# Side-chain replacements in an antibody Fv against head decoration protein D

A surface that mixes exposed hydrocarbon with charged groups poses a chemical problem: a binder must cover the nonpolar patches while leaving the polar atoms around them a partner or access to water. The target here, a Cetobacterium protein of the bacteriophage lambda head decoration protein D type, presented such a surface across strands, loops and short helices. All structures and outcomes below came from computational prediction, and none was measured.

Target sequence, possibly a single domain: MDKTLKTDNLFNGYIAPRVVKGVEVEAGTYLRGTAIGEVAGTFKQIGESTYEATTLYGIVANDVTLASKGKVEVYLSGEFNKEALNVKSGANVNDLVIPGRKIGIFIS

Starting Fv: VH: QVQLVQSGAEVKKPGSSVKVSCKASGGSLSDYAVSWVRQAPGQGLEWMGGINRKHGMLNYAQKFQGRVTITADESTSTAYMELSSLRSEDTAVYYCARSPREIPLQELPYWGRGTLVTVSS VL: DIQMTQSPSTLSASVGDRVTITCRASEGIPYQLAWYQQKPGKAPKLLIYKVDFLQSGVPSRFSGSRSGTEFTLTISSLQPDDFATYYCQQFYGFLYTFGGGTKVEIK

Predicted structure:
């Protein structure tokens, strides 16, 4: 078993994004680097039904586990390491690249 | 805070060209985007175009396509805007503005003081 | 290019009034919208970005909101320092567009 703590590698730059927003999401576990989409004011992980990469809104800032509907903080812009991003099983992080660039979320 | 220092006012004849410089302090040009925005006397703001080398951005507003050239010199941290085939309606204050540090293609928190270009016969 | 239709073009108000200024985008721009203040002879000053985030140093009487492609700047209680021209600006994709401006004048 690996006992070494993982190095935080979410960002590709020296300056943390300055734009963070709390959004309401369903119960579940949201890891730092999880991609969140927005459809008609409702927020869910990219890869949920109808939450395709083109709905990208932000990137979860901190790990949180929610027993019921609650808030998660997301970065709305920044430069992110592709390997540190998470989408729901069946979706592909690579599909976030073009939609992300349009809203200031740069993935590489 | 960030300083954007622009070249001085210019008086130009119709048909000529003008090249305005914008020197950024406190970092490399690749860390952010530089936009060029003009304002004719008594008029609103018009975005002309912008450049960011890190993200491969060089874009012009349709109105200025073909007459405007935007470049950057990384070694001097200076962006340039050149407008050709000048007309009297190009008389305006020309601003450079830049995106937030490390997050280009966003809002414009930093502005130069503007460069007045007067086009008269 | 995405068009930004700003209204009204001129607005007369008194100190203490609630002021609202509207911009409508010609197509979707999600939350990529900023508001600027400009005083005569000065460069524009960023007030609000991403619809409702206040730039550092901007008083809390300024706020922004979005409904679909319609965006609103609100000044809850107009102060003497707020008599200026206001511009919205979209920054979705790689082309920026400003609204036509709203001059807020003393009544």
């Amino acid at each position: 078993m690996d006992k070494t703590l993982k190095t935080d590698n979410l960002f590709n730059g020296y300056i943390a994004p300055r734009v963070v927003k709390g959004v309401e999401v369903e119960a579940g576990t949201y890891l730092r680097g999880t991609a969140i989409g927005e459809v008609a004011g409702t927020f869910k992980q990219i890869g949920e039904s109808t939450y395709e990469a083109t709905t990208l809104y932000g990137i979860v800032a901190n790990d949180v586990t929610l027993a019921s509907k609650g808030k998660v903080e997301v970065y709305l812009s920044g430069e992110f390491n592709k390997e540190a991003l998470n989408v729901k099983s069946g979706a592909n992080v690579n599909d976030l690249v073009i939609p992300g660039r349009k809203i200031g979320i740069f993935i590489s | 805070q960030v300083q954007l220092v622009q070249s001085g006012a210019e008086v130009k004849k119709p048909g000529s060209s003008v090249k305005v410089s914008c020197k950024a302090s406190g970092g490399s040009l690749s860390d952010y985007a530089v936009s060029w925005v003009r304002q004719a006397p008594g008029q609103g703001l018009e975005w002309m175009g912008g450049i960011n080398r890190k993200h491969g951005m060089l874009n012009y507003a349709q109105k200025f396509q073909g007459r405007v050239t935007i470049t950057a010199d990384e070694s001097t941290s200076t962006a340039y805007m050149e407008l050709s085939s000048l007309r009297s309606e190009d008389t305006a204050v020309y601003y450079c503005a830049r995106s937030p540090r490390e997050i280009p293609l966003q809002e414009l928190p930093y502005w130069g003081r503007g460069t007045l270009v007067t086009v008269s016969s | 290019d995405i068009q930004m239709t700003q209204s009204p073009s001129t607005l007369s108000a008194s100190v203490g009034d609630r002021v609202t200024i509207t911009c409508r985008a010609s197509e979707g721009i999600p939350y990529q919208l900023a508001w600027y203040q400009q005083k005569p002879g000065k460069a524009p000053k960023l007030l609000i970005y991403k619809v409702d985030f206040l730039q550092s140093g901007v008083p809390s009487r300024f706020s922004g909101s979005r409904s679909g492609t319609e965006f609103t700047l609100t000044i809850s209680s107009l102060q003497p320092d707020d008599f200026a021209t206001y511009y919205c600006q979209q920054f979705y994709g790689f082309l920026y567009t400003f609204g036509g401006g709203t001059k807020v004048e003393i009544k």

Residues are numbered sequentially along each chain, and those marked heavy or light belong to the binder.

In the starting model, heavy K54 and H55 in CDR-H2 made a salt bridge and a hydrogen bond, respectively, with target E79. Heavy H55, P104 and L105 surrounded target F106. Light Y49, K50 and F53 covered the strand around target V19 and neighboring L76, while light D52 paired with target K21. Light Q32, Y92 and G93 met the helix carrying target K102 and I103. A script chose the replacements, making each trial on the best design so far.

## 1. Heavy P109A and light G93L

Combining heavy P109A with light G93L gave a design that scored below the start. Heavy position 109, in CDR-H3, had no lasting contact with either residue. Light G93, in CDR-L3, had formed a main-chain hydrogen bond with target K102, which disappeared with leucine as the binder shifted. Glycine may allow a backbone shape that leucine resists, although the two replacements were not tested apart.

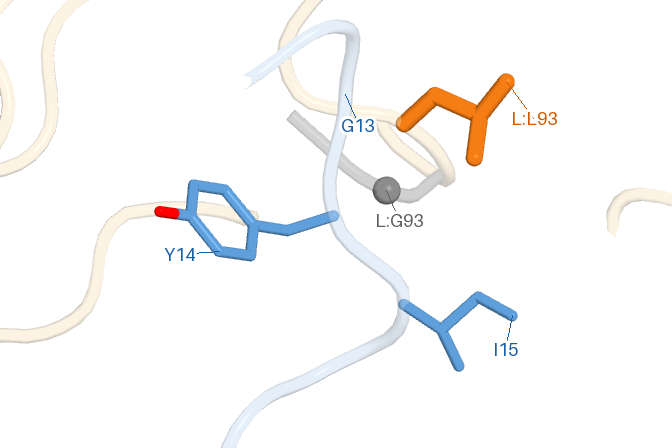
Light G93L near target G13, Y14 and I15, with the old binder laid onto the new pose, the old side chain gray, the new one orange and target residues blue. Dashes in these pictures mark polar contacts in a single prediction; the text counts only contacts that most of the models share.

## 2. Light F94R

Light F94R scored far below the start. This CDR-L3 phenylalanine had only grazed target R101, and with arginine the binder could no longer be placed reliably. A positive charge near the target's arginine may have been repulsive, or the ring may have supported its own loop.

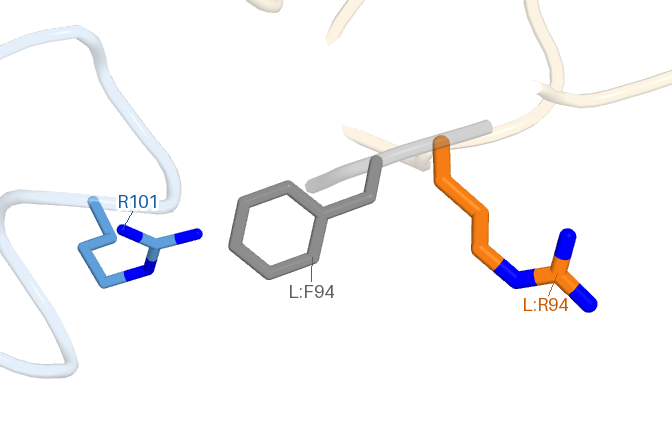
Light F94R beside target R101.

## 3. Light F91Q

With light F91Q, the design scored far above the start and became the best design so far. Both the old and new side chains at this CDR-L3 position lay at the margin of target K102, and the only added contact was between heavy M57 and target F106. The contacts did little to explain so large a gain. A smaller, polar residue may have let neighboring loops settle better.

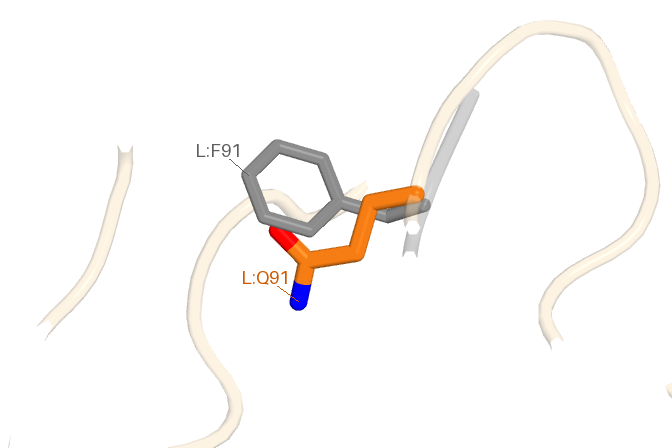
Light F91Q, with no target residue close enough to be drawn.

## 4. Light K50W

Light K50W left the design scoring far below the best design so far. The CDR-L2 lysine had lain along target V19 and L76 and donated a hydrogen bond to the backbone of target I103. Tryptophan lost that bond but kept both nonpolar contacts and reached target S77. Nearby, light Y49 left target V19, and light Y31 traded its contact with target E38 for backbone hydrogen bonds to target Y57 and L76. The rigid ring probably displaced neighbors that the slender lysine had accommodated.

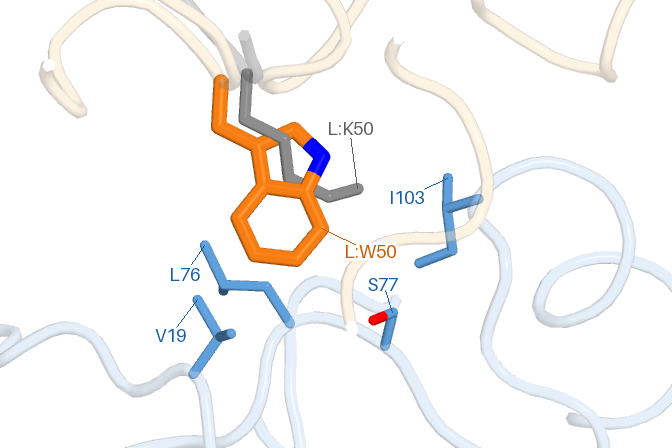
Light K50W among target V19, L76, S77 and I103.

## 5. Light F53W and Y92W

The pair light F53W and light Y92W scored far below the best design so far. Light F53, in CDR-L2, had covered target V19, V20, K21 and L76, while light Y92, in CDR-L3, had rested against target K102 and I103. The variant had no dependable binding geometry. Enlarging both rings may have crowded the interface, but this trial could not separate their effects.

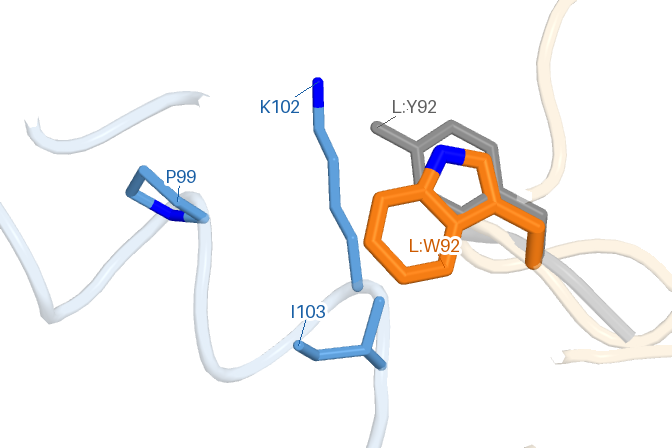
Light Y92W near target P99, K102 and I103, with the variant laid onto the earlier design's pose.

## 6. Light F53M

Light F53M scored about level with the best design so far and was not retained. Methionine kept contact with target K21 and L76 but gave up target V19 and V20. A flexible nonpolar chain apparently covered enough of this patch to stand in for the ring.

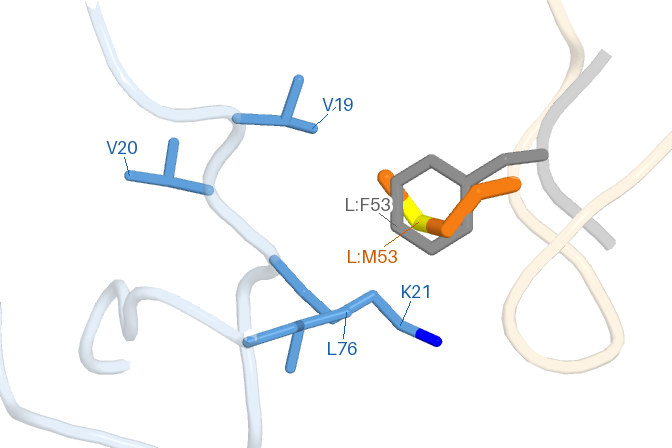
Light F53M against target V19, V20, K21 and L76.

## 7. Heavy P104M

Heavy P104M made no appreciable difference and was set aside. In CDR-H3, methionine kept proline's contact with target F106 and extended to target G78 and E79, while light K50 lost its hydrogen bond to the backbone of target I103. The gain and loss may have offset each other, or neither may have mattered much.

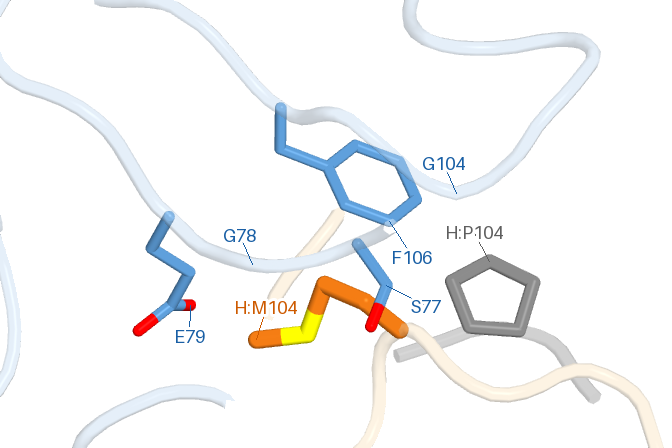
Heavy P104M near target S77, G78, E79, G104 and F106, with the old binder laid onto the new pose.

## 8. Heavy R101Y

The design with heavy R101Y roughly matched the best design so far without replacing it. The CDR-H3 arginine had leaned on target I15, whereas tyrosine found no persistent partner. Neither that contact nor the positive charge seemed essential in this design.

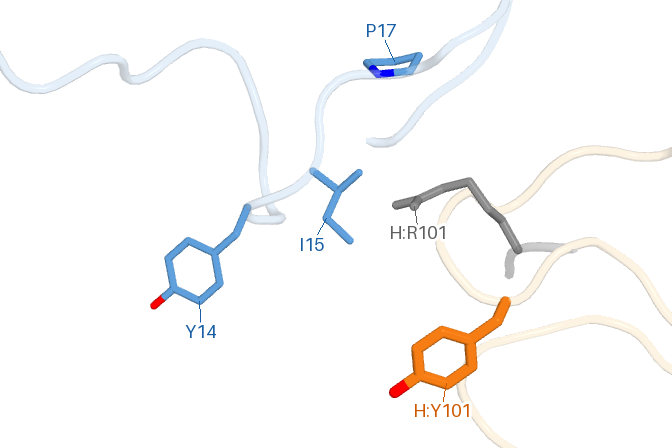
Heavy R101Y near target Y14, I15 and P17.

## 9. Heavy H55F

Heavy H55F scored on a par with the best design so far, and histidine stayed. Phenylalanine could not reproduce the hydrogen bond to target E79, but it still lay against target E79 and F106, and the main-chain bond to target R101 survived. Heavy E102 also gained contact with target I15. A flat ring appeared to matter more here than a polar side chain.

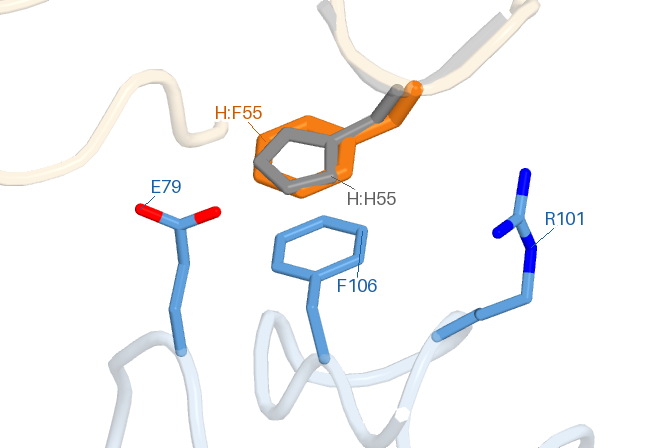
Heavy H55F beside target E79, R101 and F106.

## 10. Heavy E102P and light P30K

Together, heavy E102P and light P30K scored above the best design so far, and both were carried forward alongside light F91Q. Neither old residue had held a regular contact in the preceding design. The new CDR-H3 proline sat against target I15, and the new CDR-L1 lysine hydrogen-bonded to the backbone of target T54 while touching target I103.

Heavy Q106 also engaged the backbone of target K102 and the side of target I103, and heavy P104 reached target E79. Light K50 lost its bond to target I103, suggesting that this bond was dispensable. Proline plausibly suited a nonpolar neighbor better than glutamate did, and lysine offered both a hydrocarbon stem and a donor, but neither could be credited alone.

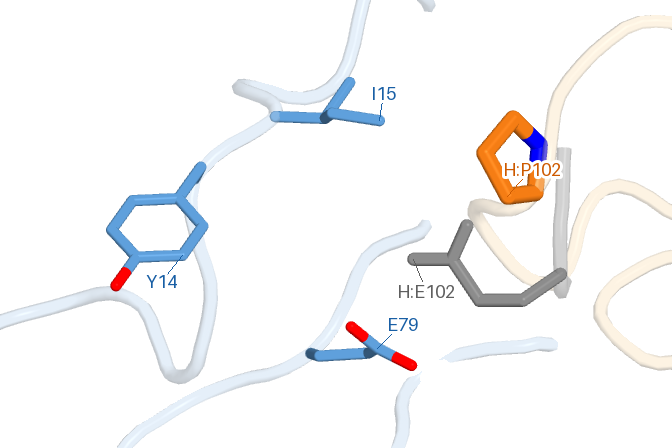
Heavy E102P near target Y14, I15 and E79.

## 11. Heavy N52F and P104E

Heavy N52F with heavy P104E scored above the best design so far and took its place. Position 52, in CDR-H2, made no sustained target contact before or after. Heavy P104 had lain on target G78, E79 and F106, whereas glutamate moved to target R18 and V19 and hydrogen-bonded to their backbone.

Heavy I103 took over the contacts with target G78 and E79, and heavy R101 bonded to the backbone of target A16. A carboxylate is a good acceptor for exposed backbone NH groups and may have anchored a rearranged CDR-H3, though an indirect contribution from heavy F52 remained possible.

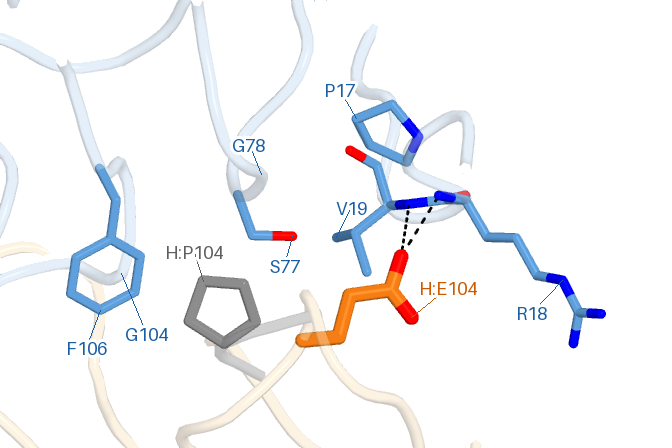
Heavy P104E among target P17, R18, V19, S77, G78, G104 and F106.

## 12. Heavy R101E and light Y92A

Making heavy R101E and light Y92A produced a design that scored far below the best design so far. Heavy R101 had bonded to the backbone of target A16 and lain against target R18 despite their like charges. Glutamate only skimmed target R18, and alanine lost most of the tyrosine's coverage of target K102 and I103.

Heavy E104 also exchanged its two backbone bonds for one to target S77. A new salt bridge from heavy E107 to target R18 did not rescue the design. Either replacement, or both, could have caused the decline.

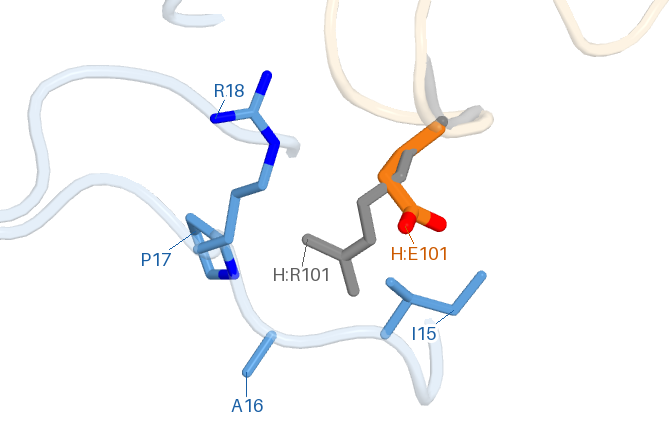
Heavy R101E near target I15, A16, P17 and R18.

## 13. Light Q32W

Light Q32W scored far below the best design so far. In CDR-L1, tryptophan kept glutamine's contact with target I103 and added target Y57. Several heavy-chain contacts also formed around target I103, G104 and F106, but heavy E104 lost its bonds to the backbone of target R18 and V19. The larger ring may have nudged the binder away from that polar anchor.

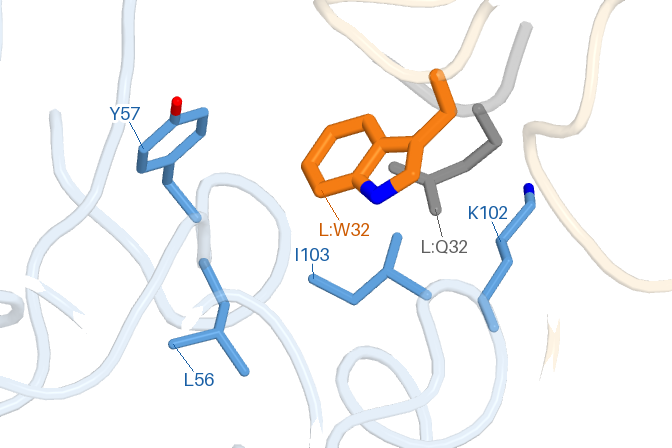
Light Q32W among target L56, Y57, K102 and I103.

## 14. Light Y49L and F94L

With light Y49L and light F94L, the design scored far below the best design so far. Leucine at framework position 49 still touched target V19. Light F94 had by now settled against target G104 and F106, and leucine held neither contact. Heavy E104 and light K50 both slipped off target V19, and light K30 left target I103, although heavy E104 gained a salt bridge to target R18. Lost aromatic surface was a plausible cause, but the share of each replacement was unresolved.

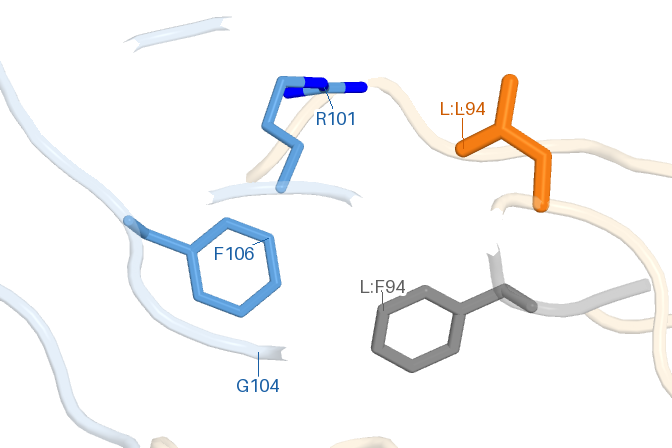
Light F94L near target R101, G104 and F106.

## 15. Heavy M57Y

Heavy M57Y scored below the best design so far. Tyrosine preserved this CDR-H2 position's contact with target F106, reached target R101 and hydrogen-bonded to its backbone. However, heavy E104 lost its bond to the backbone of target V19. As in trial 13, a local gain from a larger ring may have come at the expense of fit elsewhere.

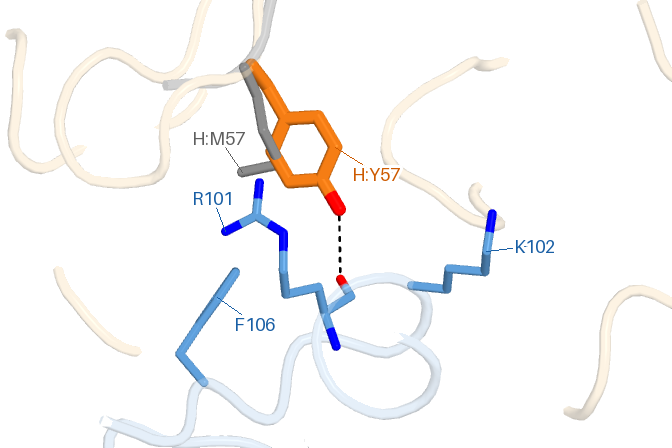
Heavy M57Y beside target R101, K102 and F106.

## 16. Light Y92W

On its own, light Y92W scored below the best design so far. Tryptophan touched target K102 and I103, as tyrosine had, but light F94 lost target G104 and F106, and light K30 lost target I103. The wider ring probably disturbed its neighbors, which could also have contributed to the outcome of trial 5.

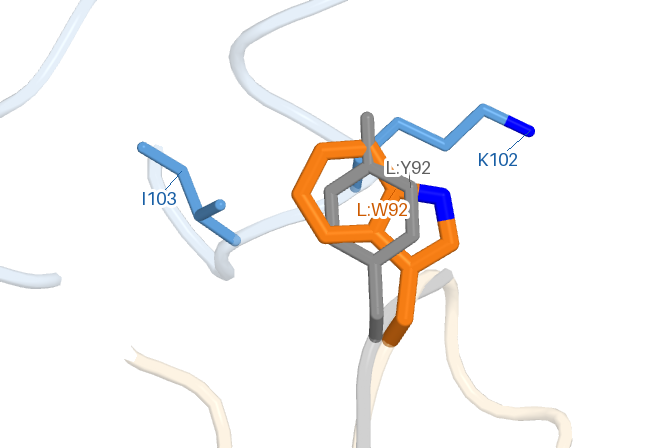
Light Y92W against target K102 and I103.

## 17. Light Y49K and F53L

Light Y49K combined with light F53L scored below the best design so far. Lysine retained only faint contact with target V19, and leucine fell back to the edges of target V19, K21 and L76. Heavy E104 lost its bond to target V19, heavy P102 left target I15, and light K30 left target I103. Removing both rings probably left this patch poorly covered. Since methionine had been tolerated at light 53, the result did not show that an aromatic residue was required there.

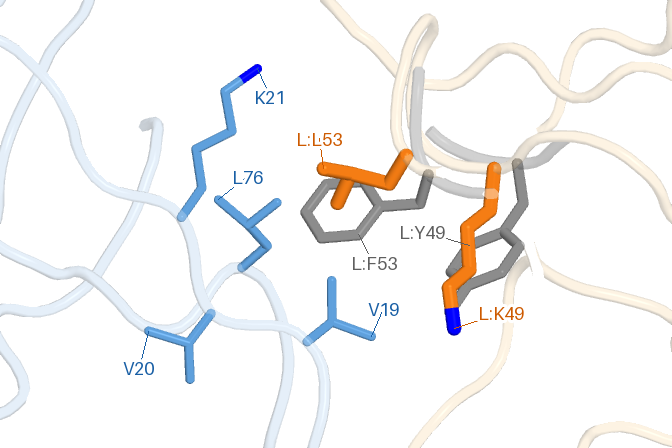
Light F53L and Y49K near target V19, V20, K21 and L76.

## 18. Heavy E104P and light Q32M

Heavy E104P together with light Q32M scored below the best design so far. Methionine kept the contact with target I103. Proline returned to target G78, E79 and F106, giving up the backbone bonds to target R18 and V19, and heavy R101 lost its hold on target A16 and R18. This reversal was consistent with a useful role for glutamate, although the light-chain replacement prevented a clean test.

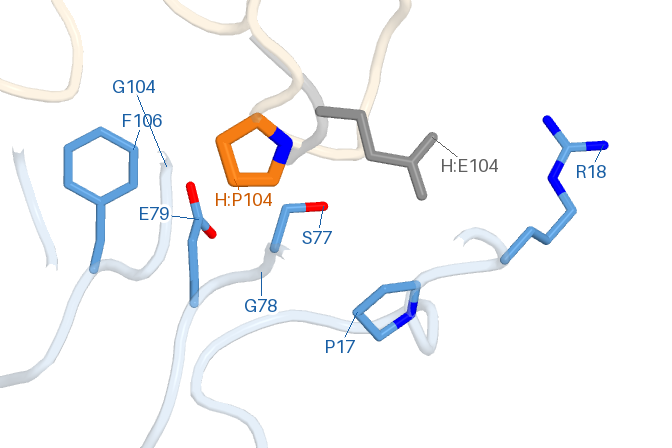
Heavy E104P among target P17, R18, S77, G78, E79, G104 and F106.

## The final design

The best design overall came from trial 11 and carried heavy N52F, E102P and P104E with light P30K and F91Q. It scored far above the start, and its interface was predicted with confidence.

Final Fv: VH: QVQLVQSGAEVKKPGSSVKVSCKASGGSLSDYAVSWVRQAPGQGLEWMGGIFRKHGMLNYAQKFQGRVTITADESTSTAYMELSSLRSEDTAVYYCARSPRPIELQELPYWGRGTLVTVSS VL: DIQMTQSPSTLSASVGDRVTITCRASEGIKYQLAWYQQKPGKAPKLLIYKVDFLQSGVPSRFSGSRSGTEFTLTISSLQPDDFATYYCQQQYGFLYTFGGGTKVEIK

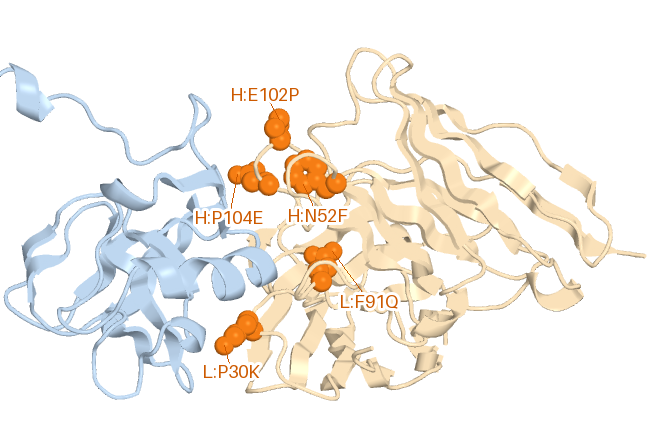
The whole final complex, with the target pale blue, the binder pale orange and side chains that differ from the start as orange spheres.

## What the target favored

On the heavy chain, the predictions favored an acceptor, E104, facing the backbone of target R18 and V19, with nonpolar P102 and I103 over target I15. Heavy E104 was never tested in isolation, but several lower-scoring variants lost one or both of its bonds. Target F106 was covered by a ring at heavy 55, either histidine or phenylalanine, and by the aliphatic side chains of heavy M57 and L105.

On the light chain, the models favored slender K50 and aromatic Y49 over target V19, with phenylalanine or methionine at position 53 beside target L76. Around the target's K102 and I103 helix, they favored light K30, Q32, Y92 and G93, with F94 reaching target G104 and F106. Glutamine at light 91 was strongly preferred to phenylalanine despite minimal direct contact. Salt bridges joined heavy K54 to target E79, light D52 to target K21 and light R66 to target E38, though these residues were never varied.

The predictions argued against tryptophan at light 32, 50 and 92, tyrosine at heavy 57 and arginine at light 94. Paired replacements that swapped light-chain rings for smaller or charged side chains also fared poorly. Overall, the models favored moderately sized side chains that covered the nonpolar patches while preserving hydrogen bonds to the target's exposed backbone.